An aspartate on an acidic helix stood out in this site, with glutamates on one side of it, an arginine on the other and a hydrophobic patch nearby. It belonged to the target, an MmcQ/YjbR family DNA-binding protein from Streptosporangium, and the binder was a 124-residue nanobody. All structures and outcomes here came from computer modelling, and none was measured.

Target: MAVVDDVRALGIELERSYHAYVRGRLKFRVGQIVYAAFSVDESVMGFAFPKEERAALVVGDPRKFQMPAASELRFNWVHADLALLEPAEAREFVVDAWRMVVPNKLSRAYDLAHPDGPG

Starting binder: EVQLVESGGGLVRAGGSLRLSCAASLRNSTIVIMGMGWFRQDPGKEREFVAAIRIFGSRTSYPDSVKGRFTISKDNARNAVYLQMNNLKPEDTAVYYCAVSTIYTSRRESFAYWGQGTQVTVSS

The predicted pose of the binder on its target:
């Protein structure tokens, strides 16, 4: 079962990625774009995810995945309960969220350096 | 609880093409399919990874032995995956298995549900 510490290092290690804290909530950013964010108690991860596919993910497992708030529906964004993810899953979601906010060149460079994924 | 039905196998001459199809059926199941792929095996040999695709997103994966010749694609509405095999060689002869992962990961070990297989035979 995943916790924020399973993905915290990725928020620094991924190219151009850094941590930010806004009102006590951890966020992973590239430039000014937030691609992952955590609730104050760190139990919920919001992350960049294609909005065209989001409903299917949530309907498939609504305990694990949730639609974002109404004000967030226009963005490529979805929520997950970290405790219901495997650590490897949480890391994959973070890397894929990061891919959405960097050029394809960086995404491909990551794949060359990590042929088995983020671990 | 997950049933996979492969089709499209057969006999083809070297240099030819085949298109394999696989549809997943989720009878009495609450699992979410996260990835689909193809593996192949000759009798007496270890199973070889051939291709994988994520159901969410469009990321694909291939070994060097088929890269550039084989293309995996998906139809999410049908829970289906396809393998277009071009420029087939006799060494591509094998039973081809469709496989499904329910975990959002790149790891090949995550594939846990398997079809019965379809024979592909490539003659000289």
């Amino acid at each position: 079962m995943a916790v924020v510490d399973d993905v915290r290092a990725l928020g620094i290690e991924l190219e151009r990625s850094y941590h930010a804290y806004v009102r006590g909530r951890l966020k992973f950013r590239v430039g000014q774009i937030v691609y992952a964010a955590f609730s104050v108690d760190e139990s919920v991860m919001g992350f960049a995810f294609p909005k065209e596919e989001r409903a299917a993910l949530v309907v498939g497992d609504p305990r694990k995945f949730q639609m974002p708030a109404a004000s967030e529906l226009r963005f490529n964004w979805v929520h997950a309960d970290l405790a219901l993810l495997e650590p490897a899953e949480a890391r994959e979601f973070v890397v894929d969220a990061w891919r959405m906010v960097v050029p394809n060149k960086l995404s491909r460079a990551y794949d060359l350096a990590h042929p088995d994924g983020p671990g | 609880e997950v049933q996979l039905v492969e089709s499209g196998g057969g006999l083809v001459r070297a240099g030819g093409s085949l298109r394999l199809s696989c549809a997943a059926s989720l009878r009495n199941s609450t699992i979410v399919i996260m990835g689909m792929g193809w593996f192949r095996q000759d009798p007496g040999k270890e199973r070889e990874f051939v291709a994988a695709i994520r159901i969410f997103g469009s990321r694909t994966s291939y070994p060097d032995s088929v890269k550039g010749r084989f293309t995996i694609s998906k139809d999410n509405a049908r829970n289906a995956v396809y393998l277009q095999m071009n420029n087939l060689k006799p060494e591509d002869t094998a039973v081809y298995y469709c496989a499904v992962s329910t975990i959002y990961t790149s790891r090949r070990e995550s594939f846990a549900y398997w079809g019965q297989g379809t024979q592909v035979t490539v003659s000289s």

Numbering ran sequentially along each chain, without an antibody scheme. The aspartate was the target's D96, which shared its helix with E89, E92, F93 and R99, while the target's F49, L57 and F65 lay in the patch. At the start, the binder's CDR3 ran along this helix, CDR2 spanned helix and patch, and CDR1 touched the patch. Each trial changed the incumbent, the best binder so far.

## Trial 1

Carrying R59->G/Y104->W/S106->G, the binder was predicted to attach far less firmly than the starting design. Binder R59 had formed a salt bridge with target D111, while the hydroxyl-bearing Y104 and S106 had hydrogen-bonded to target D96 and E92, respectively. The variant could not be placed reliably. Losing these polar groups was a plausible cause, though no single change could be blamed.

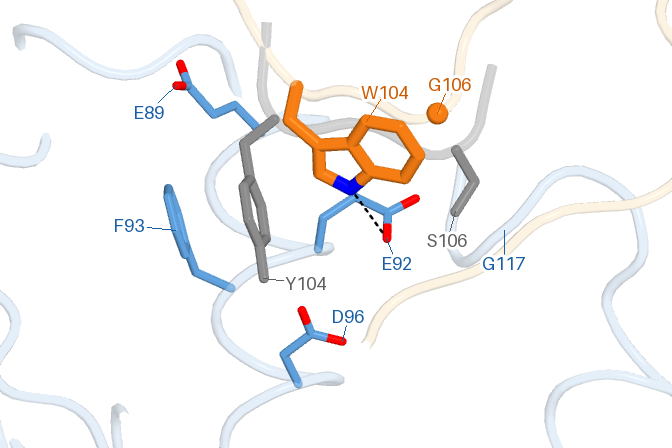
Y104->W and S106->G beside target E89, E92, F93 and D96, with old side chains gray, new ones orange and target residues blue. Throughout, dashed lines are the polar contacts of just the one model drawn; a bond that most other predictions lack is treated as absent in the text.

## Trial 2

Once I55->L/G57->P/R59->H/S106->E was introduced, the modelled interaction weakened sharply, and no dependable pose emerged. Binder G57 had made a backbone hydrogen bond to target E53, and proline lacks an amide hydrogen to donate. Histidine probably could not replace the arginine's salt bridge, and the new glutamate risked repulsion from target E92.

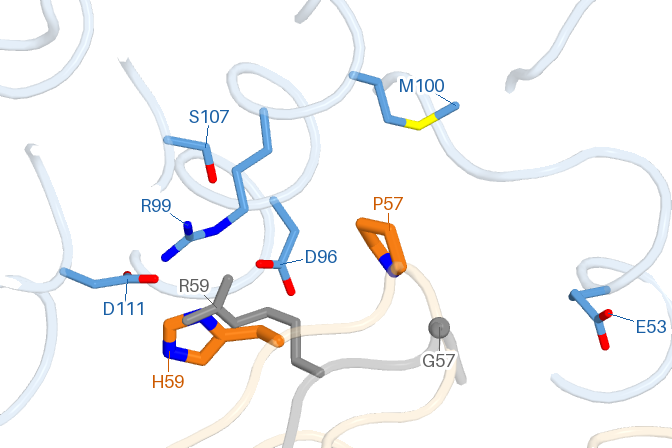
R59->H and G57->P with target E53, D96, R99 and D111.

## Trial 3

The T30->S/V32->I/R54->K/T105->S variant was set against the incumbent, and its predicted binding was superior, so all four changes were kept. Binder K54 preserved the salt bridges to target E92 and D96 and also rested against E92. Binder S105 gained a hydrogen bond to E92 as S106 lost its side-chain one, and I32 extended from target G60 to D61. Binder R59 switched from target D111 to D96. A closer fit to the acidic helix may have helped, but the credit was shared.

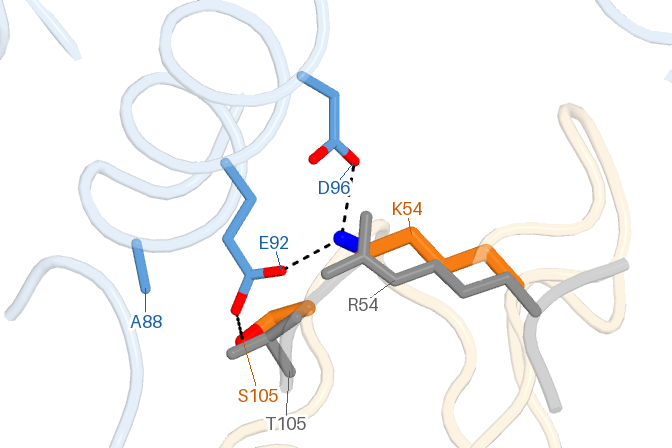
R54->K and T105->S with target A88, E92 and D96.

## Trial 4

With I32->L/I55->V/Y104->Q/S106->D, the binder was expected to hold less firmly. Its glutamine kept the tyrosine's hydrogen bonds to target E89 and D96 but no longer lay against E92 and D96. Its aspartate traded a backbone hydrogen bond with target E92 for a like-charge encounter. Less packing and more repulsion offered a reasonable explanation.

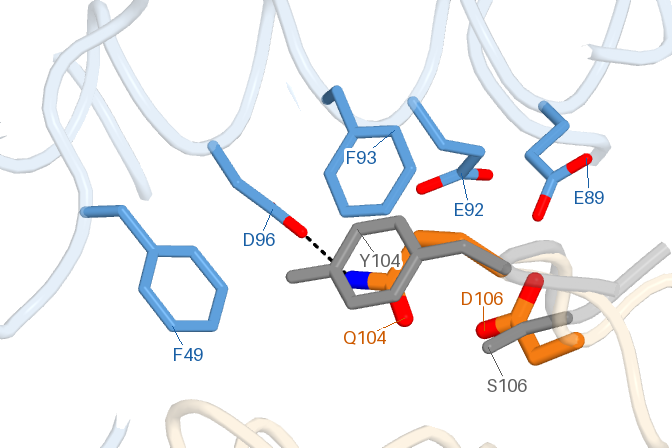
Y104->Q and S106->D with target E89, E92, F93 and D96.

## Trial 5

After S29->G/G35->P/K54->R/G57->S, the computed interaction weakened. Binder R54 kept the lysine's contacts, but S57 lost the backbone bond to target E53 and only grazed D96 and R99. The pose moved, and CDR1 let go of target G60, D61 and F65. Proline at binder position 35 made no lasting contact, though it might have disturbed the loop.

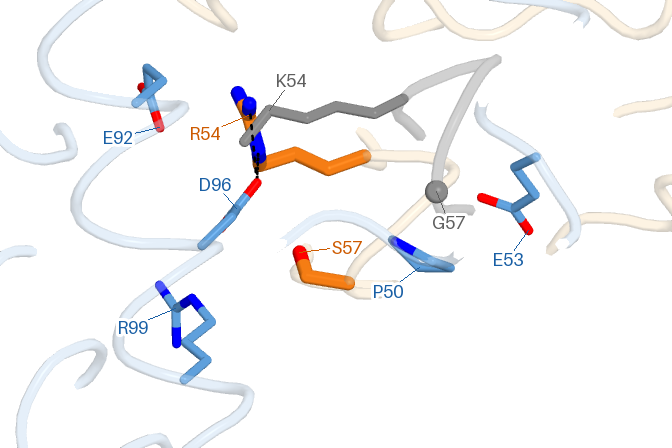
K54->R and G57->S with target E53, E92, D96 and R99.

## Trial 6

Compared with the incumbent, I32->V/K54->L/R107->Y gave far inferior predicted binding and no trustworthy placement. Binder K54 had paired with target E92 and D96, so leucine would have left those carboxylates facing a nonpolar group. This seemed likelier to matter than restoring the original V32 or replacing binder R107, which had leaned on target G119.

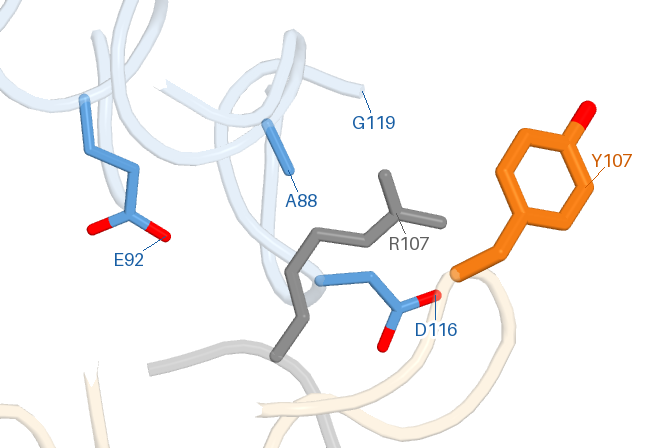
R107->Y overlaid on the incumbent's pose, with target A88, E92, D116 and G119.

## Trial 7

Carrying K54->R/R59->W/R107->S, the binder was predicted to attach much less firmly. Its R54 still bridged to target E92 and D96. Its W59 stayed against target R99 and hydrogen-bonded to D111, but the salt bridge to D96 was gone, as was the packing of binder position 107 against target G119. The pose shifted, and losing positive charge beside an acidic surface may have contributed.

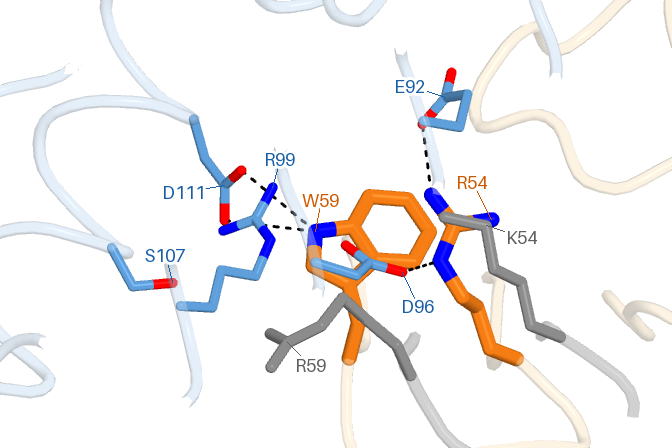
K54->R and R59->W with target E92, D96, R99 and D111.

## Trial 8

Once I32->A/I55->P/R59->K/Y104->W was introduced, the modelled interaction weakened greatly, leaving the binder's position uncertain. Lysine preserved the charge at binder position 59, but proline constrained CDR2 and alanine offered less surface to target G60 and D61. As in trial 1, tryptophan removed the hydroxyl facing target D96 and added bulk that may not have fitted.

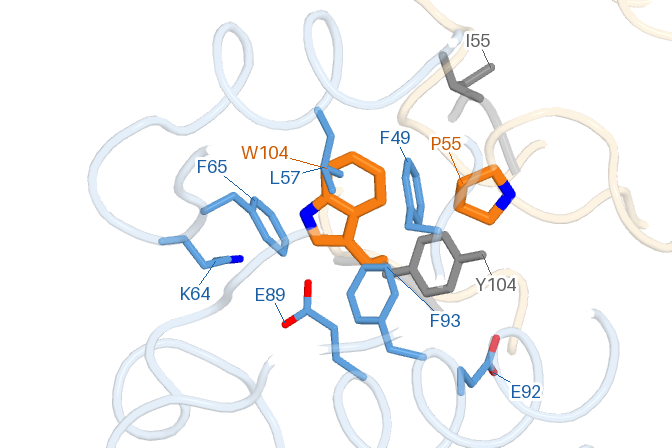
Y104->W and I55->P with target F49, L57, F65, E89, E92 and F93.

## Trial 9

Set against the incumbent, M34->W/F56->Y/S105->R was computed to bind far more weakly, without a credible pose. Binder M34 had touched target F65, F56 had nestled among target F49, A56 and L57, and S105 had hydrogen-bonded to target E92. Every replacement was larger, so crowding was a possible cause.

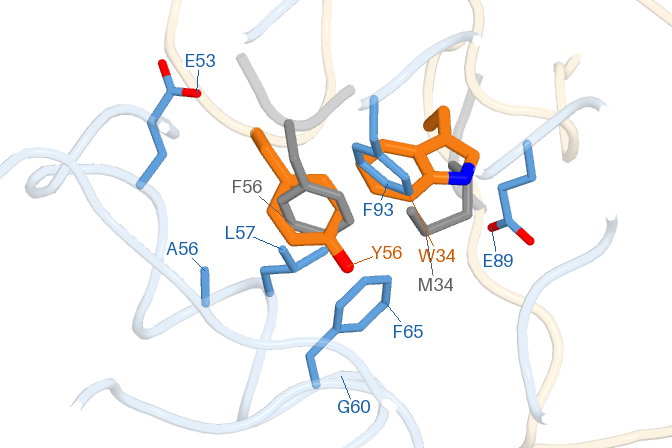
F56->Y and M34->W with target A56, L57, F65 and F93.

## Trial 10

With N28->S/S106->T/R108->E, the binder was expected to attach more firmly, and this variant became the incumbent. The contacts did not explain the gain. None of the new residues touched the target consistently, binder position 106 lost its backbone bond to target E92, and binder I32 slipped off target D61.

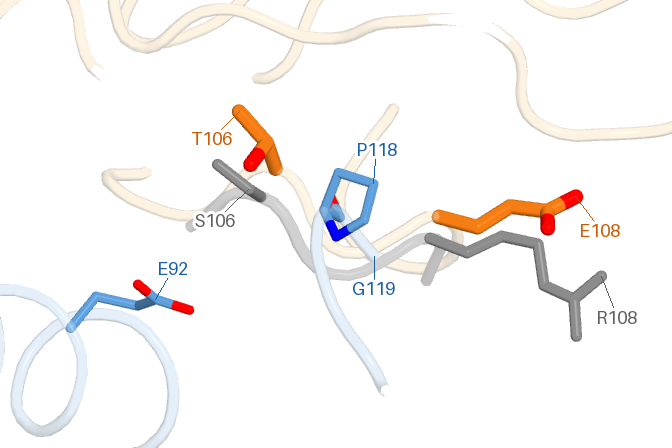
S106->T and R108->E with target E92, P118 and G119.

## Trial 11

When I55->Y/F56->I/G57->V/S105->Q was introduced, the predicted interaction weakened. Binder I56 still met target F49 and L57 but no longer reached A56. Binder V57 exchanged the backbone bond to target E53 for packing against F49 and P50, while Y55 and Q105 made little or no contact. Losing the aromatic ring may have outweighed what valine added.

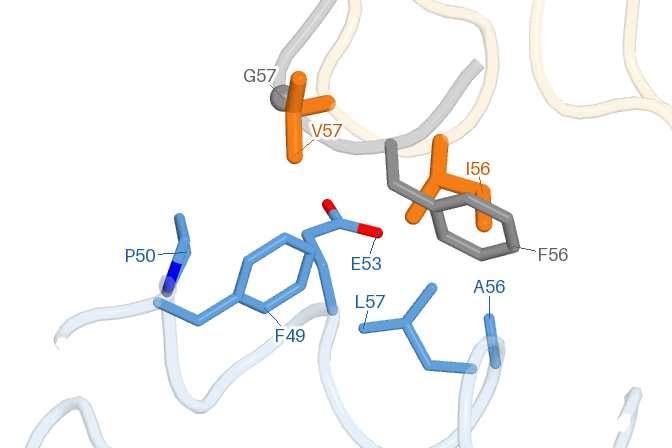
F56->I and G57->V with target F49, P50, E53, A56 and L57.

## Trial 12

The M34->F/E108->F variant proved inferior to the incumbent in modelled binding. Binder F34 touched target L57 and F65, just as methionine had, and position 108 stayed clear of the target. The contacts therefore left the decline unexplained.

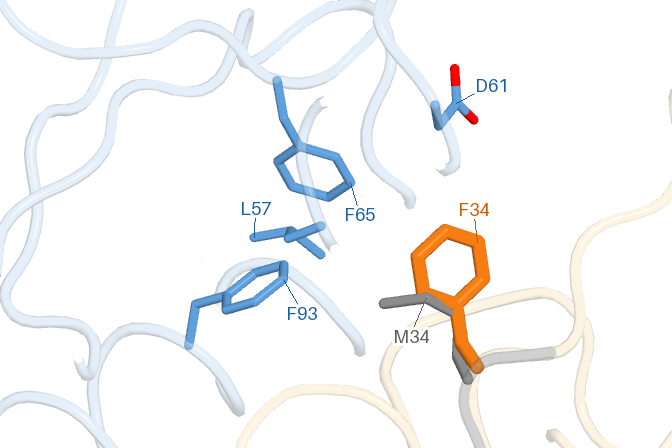
M34->F with target L57, D61, F65 and F93.

## Trial 13

Carrying F56->N/S105->R/F111->Y, the binder was predicted to hold far less firmly and could not be positioned with confidence. Small, polar asparagine was presumably a poor substitute for the ring against target F49, A56 and L57. However, S105->R had also featured in the large loss of trial 9 and remained a suspect. Binder F111 had made no lasting contact.

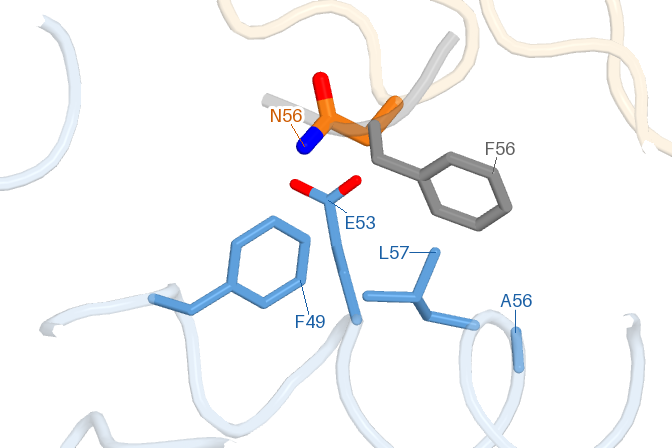
F56->N overlaid on the incumbent's pose, with target F49, E53, A56 and L57.

## Trial 14

Once G35->I/G57->I was introduced, the computed interaction strengthened, and both changes were carried forward. Binder I57 gave up glycine's backbone bond to target E53 and settled against F49, P50 and D96, the last of which valine had not reached in trial 11. Binder Y104 and S105 gained packing against target E89 and A88, respectively. Filling the gap between patch and helix was a likely benefit, although binder I35, which made no steady contact, could have helped by supporting the fold.

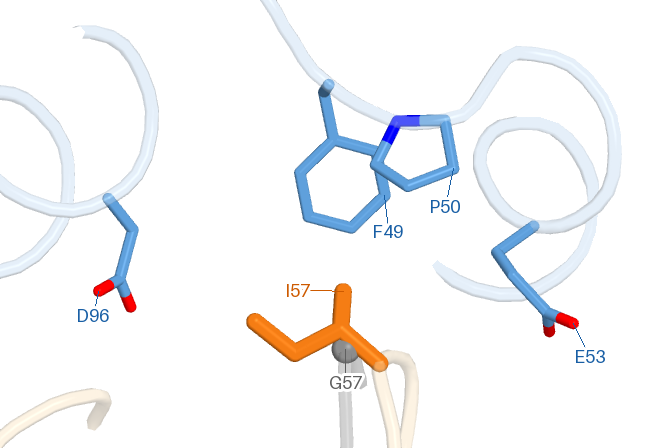
G57->I with target F49, P50, E53 and D96.

## Trial 15

Measured against the incumbent only in the model, I103->F/Y104->F showed inferior predicted binding. Binder F103 lay against target E86 and E89, as isoleucine had. Binder F104 kept the tyrosine's packing and its backbone bond to target E89, but lost the hydrogen bond to D96. This pointed to the hydroxyl, though the accompanying change prevented a clean test.

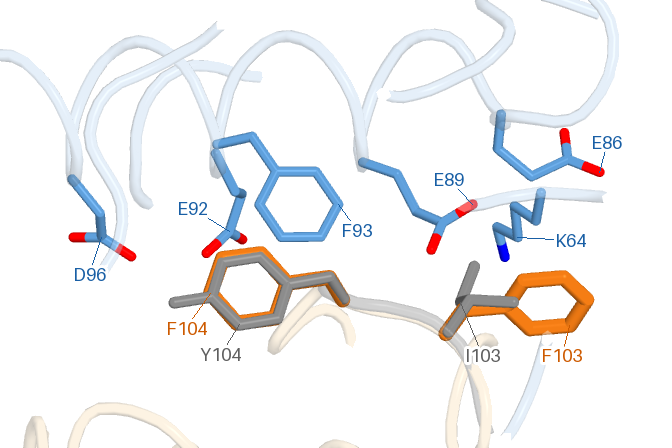
Y104->F and I103->F with target E86, E89, E92, F93 and D96.

## Trial 16

With F56->L/I57->L/R107->S, the binder was expected to attach less firmly. Its L56 still covered target A56 and L57, trading E53 for F49, and its leucine at 57 met the same partners as isoleucine. Binder position 107 was peripheral before and after. Such similar contacts gave no clear reason, though side-chain shape may have mattered.

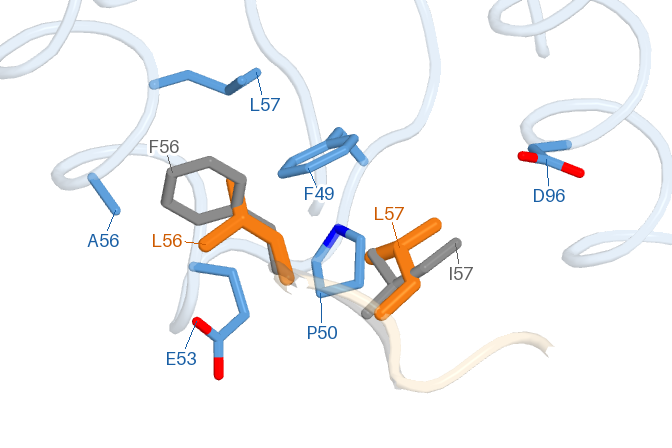
F56->L and I57->L with target F49, P50, A56, L57 and D96.

## Trial 17

After M34->F/T106->S, the predicted interaction persisted essentially unaltered, and the incumbent stayed. Binder F34 reached beyond target L57 to F65 and F93. Binder S106 kept the hydrogen bonds that T106 had by then formed with target E92, and also engaged P118. Meanwhile binder K54, I103 and S105 lost packing against target D96, E86 and A88, so gains and losses may have cancelled.

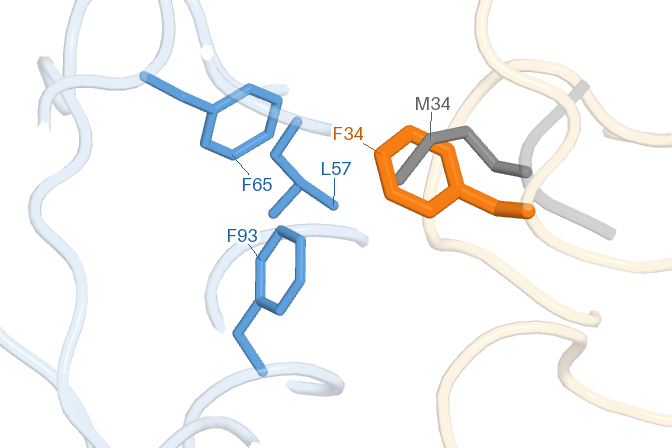
M34->F with target L57, F65 and F93.

## Trial 18

The K54->V/I103->F/Y104->R variant was set against the incumbent, and its computed binding was far inferior, with no reliable pose. Valine could not sustain the salt bridges to target E92 and D96, echoing leucine in trial 6. Arginine brought a suitable charge to binder position 104, but removed the ring that had lain against target F93.

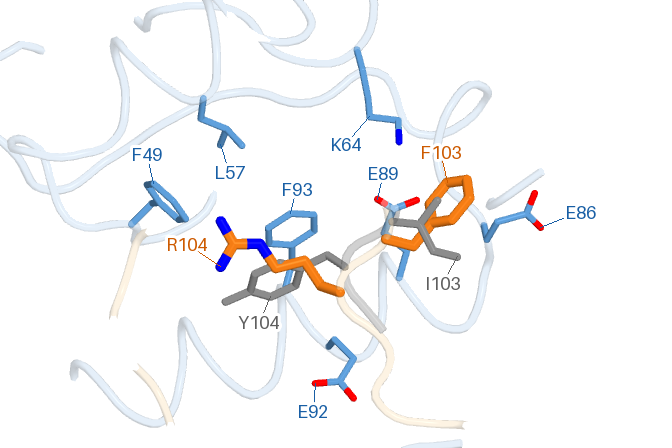
Y104->R and I103->F overlaid on the incumbent's pose, with target E86, E89, E92 and F93.

## What the predictions favored

The best design came from trial 14 and included the changes from trials 3 and 10. It had a confidently modelled interface and was predicted to bind far better than the starting nanobody.

Final binder: EVQLVESGGGLVRAGGSLRLSCAASLRSSSIIIMIMGWFRQDPGKEREFVAAIKIFISRTSYPDSVKGRFTISKDNARNAVYLQMNNLKPEDTAVYYCAVSTIYSTREESFAYWGQGTQVTVSS

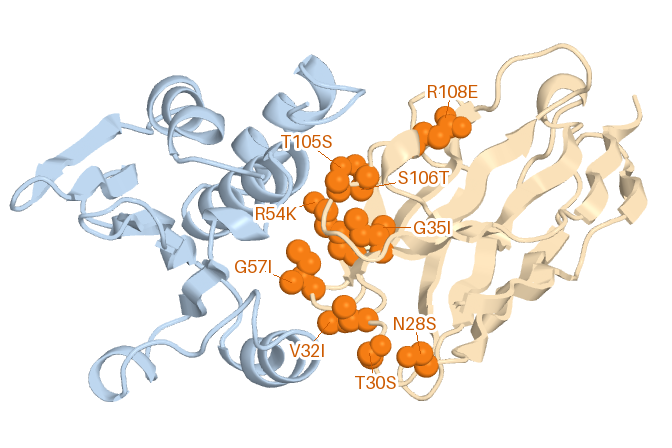
The whole final complex, with the target pale blue, the binder pale orange and side chains that differ from the start as orange spheres.

Along the acidic helix, the predictions favored a positive side chain at binder position 54 to pair with target E92 and D96, and tyrosine at 104 to cover F93 and hydrogen-bond to D96. They favored small hydroxyl residues at binder positions 105 and 106, near target A88 and E92, and isoleucine at 103, against E86 and E89. Arginine at binder position 59 suited target D111, despite the like charge of nearby R99.

On the hydrophobic side, they favored phenylalanine at binder position 56, against target A56 and L57, and isoleucine at 57, between F49, P50 and D96. Binder I32 and M34 completed the edge at target G60 and L57.

Because changes always came in groups, the warnings were inferences. The predictions argued against nonpolar residues at binder position 54, acidic ones at 106, long side chains at 105, prolines in these loops, and replacing F56, R59 or Y104.